Client: The target is a DUF302 domain-containing protein from Catenuloplanes, possibly just one domain of it: MSATARHLAFALQALGETTNDVAEFLTAGGWTGLRSDGRACPIAIYLSSVVPNISDVYVTPYELVVVTADGEEIDTVLPVGPSDFVSAFDDGAYDDLAAVITDEFGEVTDDLER

The starting binder is a nanobody: EVQLVESGGGTVQPGGSLRLSCEVSGTFPYIFEMGWDRQAPGKQRELVATINLPVGIKYADSVKGRFAISRDKDKNTVYLEMNNLKPEDTAVYYCDVLSFNFVLQVFIRSWGQGTQVTVSS

Backbone model:
Amino acid sequence: MSATARHLAFALQALGETTNDVAEFLTAGGWTGLRSDGRACPIAIYLSSVVPNISDVYVTPYELVVVTADGEEIDTVLPVGPSDFVSAFDDGAYDDLAAVITDEFGEVTDDLER
Amino acid sequence: EVQLVESGGGTVQPGGSLRLSCEVSGTFPYIFEMGWDRQAPGKQRELVATINLPVGIKYADSVKGRFAISRDKDKNTVYLEMNNLKPEDTAVYYCDVLSFNFVLQVFIRSWGQGTQVTVSS
Repeated sequence: MSATARHLAFALQALGETTNDVAEFLTAGGWTGLRSDGRACPIAIYLSSVVPNISDVYVTPYELVVVTADGEEIDTVLPVGPSDFVSAFDDGAYDDLAAVITDEFGEVTDDLER
Repeated sequence: EVQLVESGGGTVQPGGSLRLSCEVSGTFPYIFEMGWDRQAPGKQRELVATINLPVGIKYADSVKGRFAISRDKDKNTVYLEMNNLKPEDTAVYYCDVLSFNFVLQVFIRSWGQGTQVTVSS
């Protein structure tokens, strides 16, 4: 198991075992994200921020794919808690974890009609 | 942080075609979505098209079937192919990108300066 794979496993374990545990962990760390976007969901942003040497991350309820800076691809299954969280978040739950989008000056630009 | 440069605008007759390009440069934050907005004189800016590769492509109803958005990930460049152009397509077209800044921990939408498209006989 590579060092990145080991770091990834520890980071996934830290999220917790239930949907609400995962949401509380992400909230406490300020990890927000976009709905229905596997590269930009709260868990994808969290993993990209805390696991070193990641060049790409893709998260679905059933699959996690990580590409490292040196070209290693790690393809694994999400634990139940994180998997359930992704499903619930993409279905509209946990509004406080949905990212606020700003312009370069910090003004909110969240376009409701996009 | 990021800089967007649009090109490809101009004047065409009704029924004509244009291809817009937008190149993103500067500090390269993680880019999730690229798109095109337009603003005609005296009107509010409206969404034309967006592309988010794993999620898909969206078009405004007024351009669906006539415009095609595409992206070259290797160059961080987005294109808008505009076909069967109509006078009501006359506007300034703005490129936009949605990115994440890992230092500030925020999602940022950025716009270019715009390129003029004029459809007139």

How does it sit?

Consultant: Its CDR3 lies across the target's L34, A40, I45 and I101 and pairs backbones with T102. CDR1 and CDR2 meet the target loop around R39, while the binder's E33, D37 and D96 form salt bridges with target R114. Numbering is sequential along each chain, without an antibody scheme. All structures and effects on binding here are a prediction model's estimates, not measurements.

Client: The first trial is F107L. This CDR3 ring rests against target G33, L34, A40, I45, A99 and I101. Would the substitution help or hurt?

Consultant: Hurt, badly, in the prediction. No reliable pose emerges. Leucine may be too small to fill this largely hydrophobic pocket.

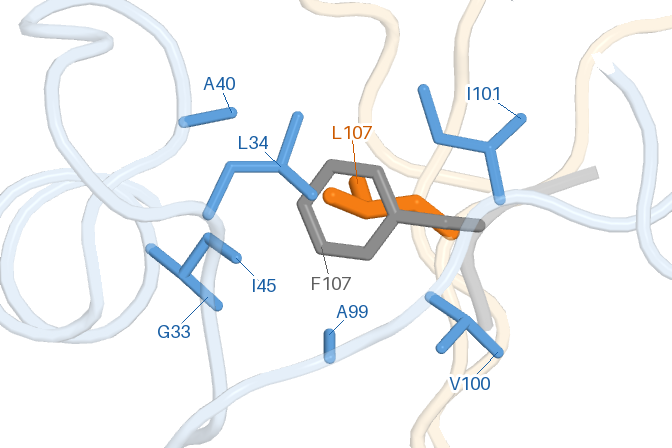
F107L near target L34, A40, I45 and I101, with the old side chain gray, the new one orange and target residues blue. Each close-up shows one of several predicted models, with close polar atoms joined by dashes; the text counts only contacts that most of the models share.

Client: Binder F102, also in CDR3, touches target S48. What does F102M do?

Consultant: It weakens predicted binding. Methionine reaches both S48 and S49, but a flat ring may suit this helix surface better than a flexible chain.

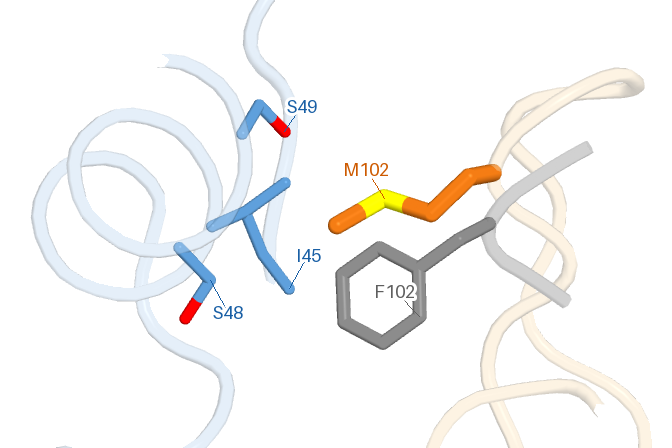
F102M beside target I45, S48 and S49.

Client: In CDR2, N52 hydrogen-bonds to target D37. After N52S, how well does the nanobody bind?

Consultant: Probably less well. Serine bonds to target R39 instead; that arginine also pairs with binder E33 and leaves binder P54. The shorter side chain apparently trades away a better arrangement.

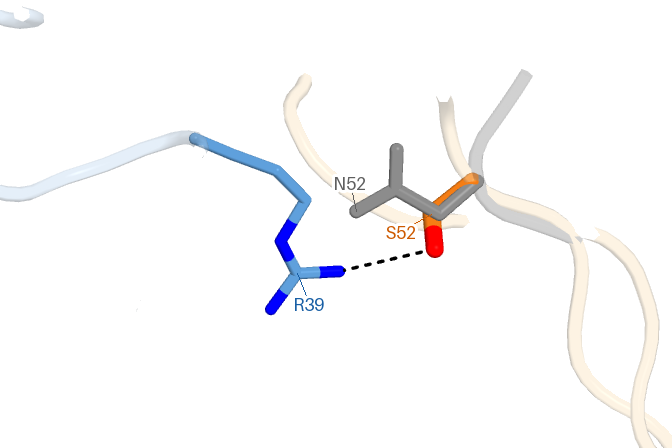
N52S beside target R39, with the old binder laid onto the new pose.

Client: Back in the pocket around target L34 and I45, does F107Y weaken or strengthen binding?

Consultant: The model says it weakens it greatly, and offers no dependable pose. The pocket likely lacks room or a partner for the hydroxyl.

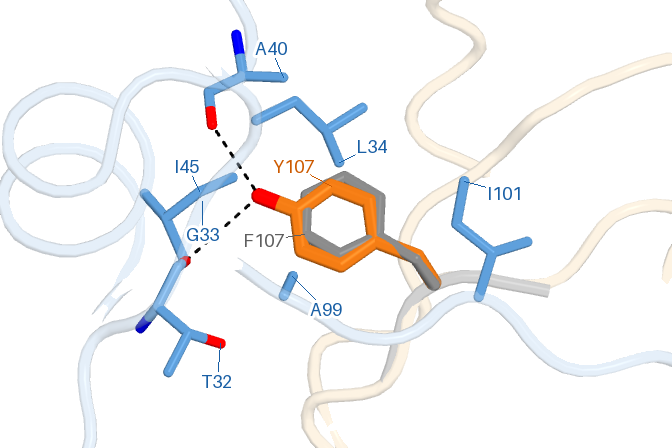
F107Y among target G33, L34, A40, I45 and I101.

Client: D96 in CDR3 pairs with target R114. Would D96R help or hurt?

Consultant: It is predicted to hurt. The arginine finds target D111, but the bridge to R114 goes, as does binder L47's contact with it. R114 seems better served by an acid here.

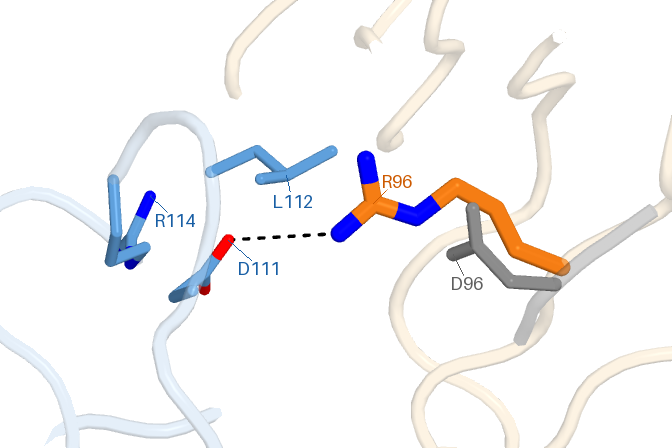
D96R near target D111, L112 and R114.

Client: R109 in CDR3 bonds backbone to backbone with target T102 and lies against R114, despite their like charges. What does R109K do?

Consultant: It weakens modelled binding. The backbone bond survives, but neither the lysine nor binder L47 rests on R114. Arginine's flat guanidinium group may stack there in a way lysine cannot.

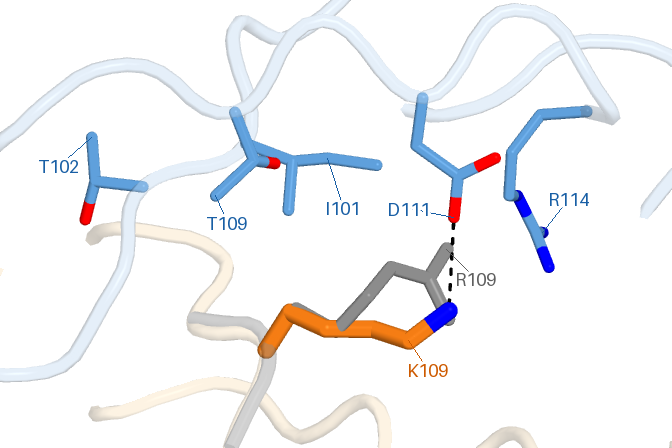
R109K near target T102, D111 and R114.

Client: And after R109Q, which removes that charge beside target R114?

Consultant: Binding is probably much weaker, with no trustworthy pose to inspect. Since lysine also falls short, both arginine's shape and its charge may matter.

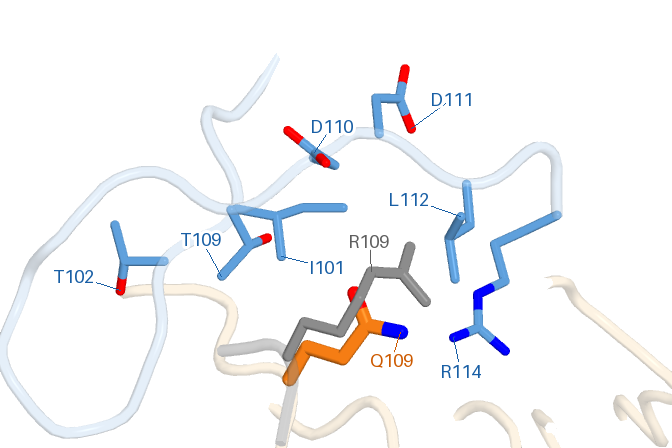
R109Q near target T102, D111 and R114.

Client: The next trial combines L53G and F100Y. L53 in CDR2 only grazes target R39, and F100 in CDR3 rests on I45. Do they weaken or strengthen binding?

Consultant: They strengthen it in the prediction, so this design becomes the parent. Glycine makes no lasting contact, tyrosine stays on I45, and binder Q105 gains hydrogen bonds to the backbone of target G29 and G30. The loops may settle better, but neither substitution can be credited alone.

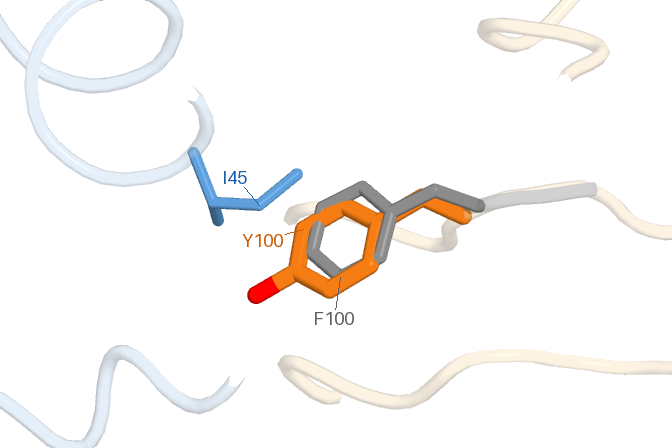
F100Y beside target I45.

Client: On this new parent, would E33R with F107L help or hurt? E33 in CDR1 bridges to target R114, and F107 fills the pocket by L34.

Consultant: Hurt, according to the model. R33 pairs with target D37, D111 and E113. Leucine keeps the T102 backbone bond and touches L34, A99 and I101, but misses G33, A40 and I45. Binder N52 also loses target D37. An underfilled pocket and the lost R114 bridge could both contribute.

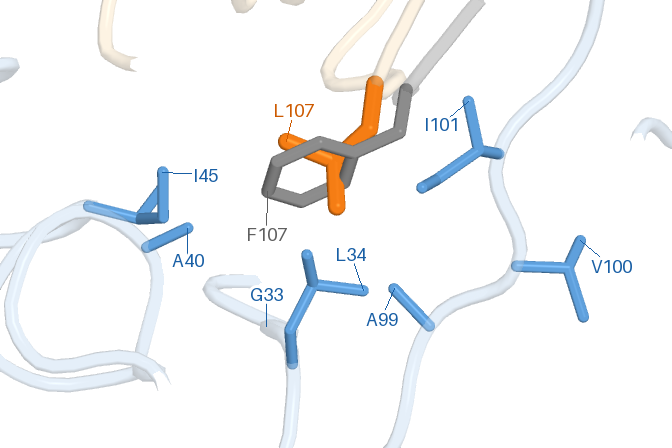
F107L among target L34, A40, I45, A99 and I101.

Client: In the parent, F102 touches target S48 and S49. What does F102Y do?

Consultant: Nothing notable; predicted binding holds steady, and the parent stays. Tyrosine covers the same serines, which fits a site that likes a ring and tolerates a hydroxyl.

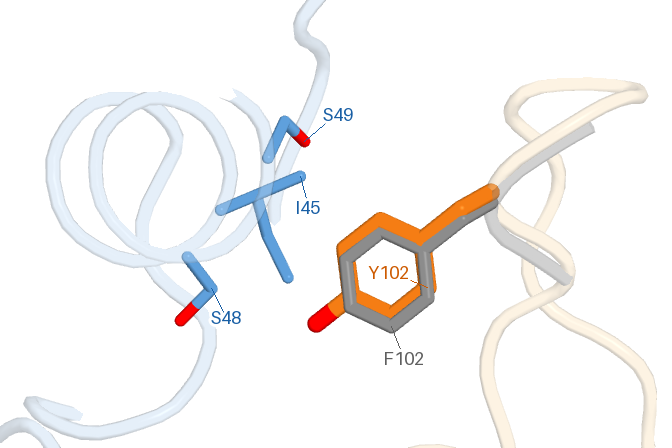
F102Y beside target I45, S48 and S49.

Client: F32 in CDR1 lies against target R39, A40 and I45. After F32L, how well does the nanobody bind?

Consultant: Probably better, and this becomes the parent, keeping L53G and F100Y. Leucine holds R39 and A40 but gives up I45, while binder Y30 now rests on R39 and hydrogen-bonds to its backbone. The smaller side chain may let CDR1 fit more closely.

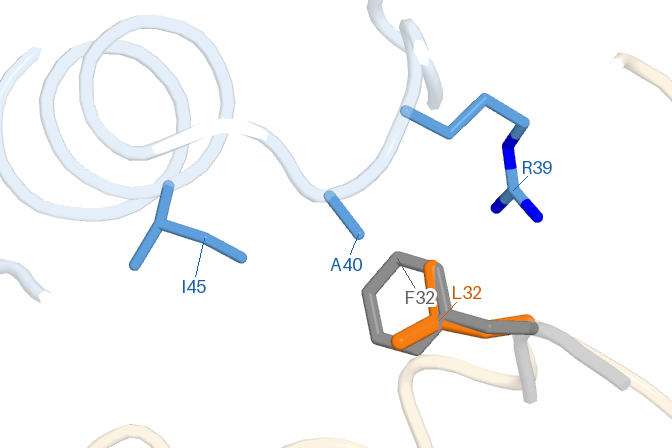
F32L beside target R39, A40 and I45.

Client: Does E33R alone, replacing that acidic partner of target R114, weaken or strengthen binding?

Consultant: It is expected to weaken it. R33 bridges to target D111 and E113, but binder Y30 shifts from R39 to S48, and L32 loses A40. The new bridges apparently cannot repay the lost one and the disturbance to CDR1.

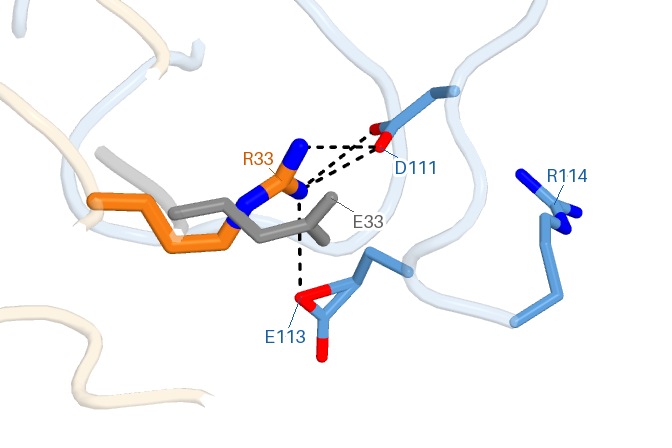
E33R near target D111, E113 and R114.

Client: Would E33R with F102R help or hurt? The old residues meet target R114 and the S48–S49 surface, respectively.

Consultant: The prediction is that it hurts greatly. R33 pairs with target D37 and D111 but sits near the like-charged R114. R102 bonds to S48's backbone without the ring's packing. The drop exceeds that for E33R alone, suggesting that losing the ring adds a cost.

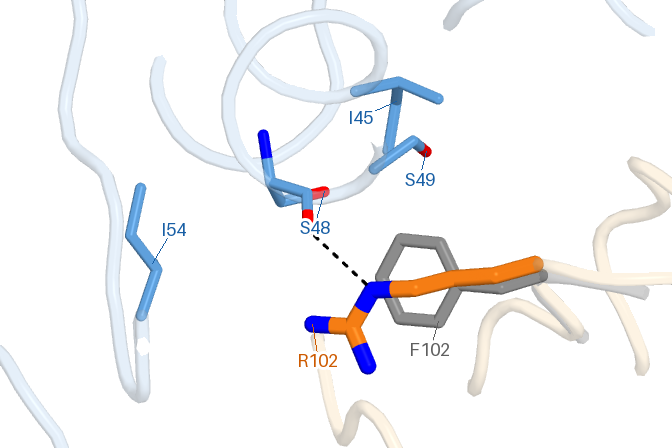
F102R near target I45, S48 and S49.

Client: V106 in CDR3 has no consistent target contact. What does V106R do?

Consultant: It weakens computed binding. Arginine merely brushes target T102 and G106, and binder Y30 stops packing against R39. The contacts don't clearly explain the drop.

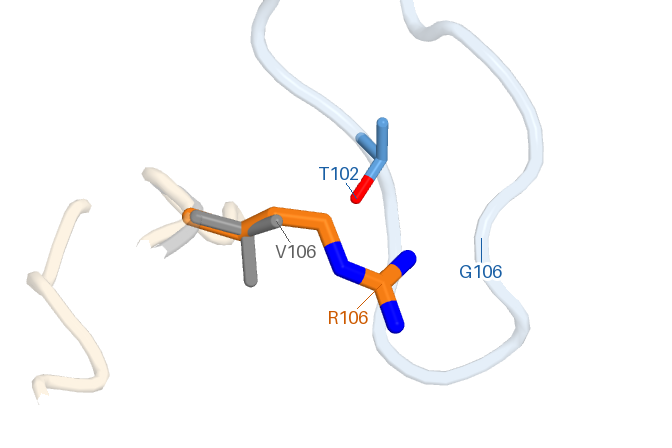
V106R near target T102 and G106.

Client: After E33R with N52A, which replace partners of target R114 and D37, how well does it bind?

Consultant: Probably less well than the parent. R33 bridges to target D37 and D111, and A52 bonds through its backbone to R39. Binder D37 loses R114, and Y30 leaves R39. E33R is already unfavorable alone, so alanine's share is unclear.

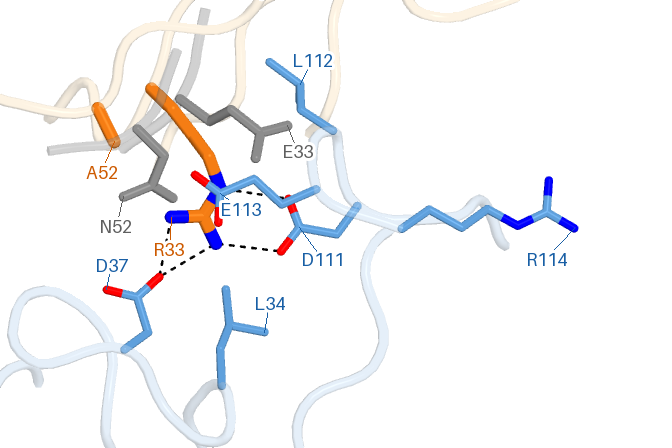
E33R and N52A near target D37, D111, E113 and R114.

Client: Does F102R with V106R weaken or strengthen binding? F102 covers target S48 and S49, while V106 has no regular partner.

Consultant: It weakens it sharply in the model. R102 moves to target W31 and the backbone of G29, while R106 lies against V100 and T102. This fares worse than V106R alone, again suggesting that the serines favor a ring.

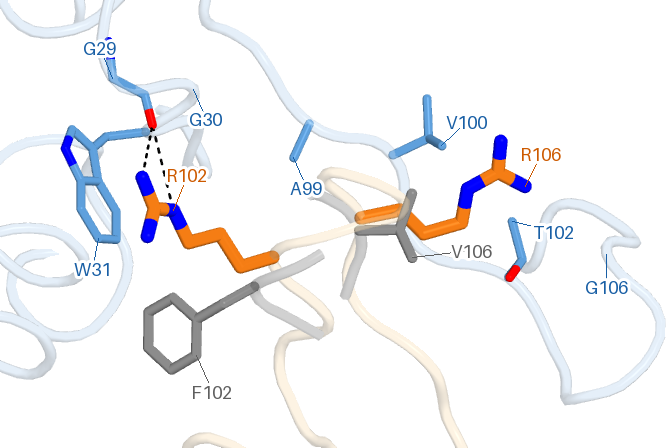
F102R and V106R near target G29, W31, V100 and T102, with the old binder laid onto the new pose.

Client: Which design is best overall?

Consultant: The one carrying F32L, L53G and F100Y: EVQLVESGGGTVQPGGSLRLSCEVSGTFPYILEMGWDRQAPGKQRELVATINGPVGIKYADSVKGRFAISRDKDKNTVYLEMNNLKPEDTAVYYCDVLSYNFVLQVFIRSWGQGTQVTVSS

It is predicted to bind far better than the starting design, and its interface is modelled with confidence.

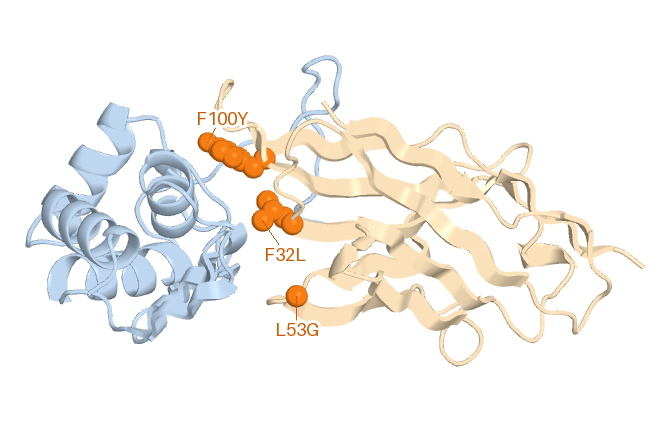
The whole final complex, with the target pale blue, the binder pale orange and side chains that differ from the start as orange spheres.

Client: So what does this target want from a binder?

Consultant: The predictions favor phenylalanine at binder position 107, filling the pocket of target L34, A40, I45 and I101, with backbone pairing to T102 alongside. They favor acids at binder 33 and 96 and arginine at 109 around target R114, asparagine at 52 for target D37, and an aromatic ring at 102 over target S48 and S49.

Leucine does better than phenylalanine at binder 32, with Y30 settling against target R39. Glycine at 53 and tyrosine at 100 are supported only as a pair.

The predictions argue against shrinking the ring at 107 or giving it a hydroxyl, and against introducing arginine at 33, 96, 102 or 106. New salt bridges to the target's acids do not appear to make up for losing those to R114.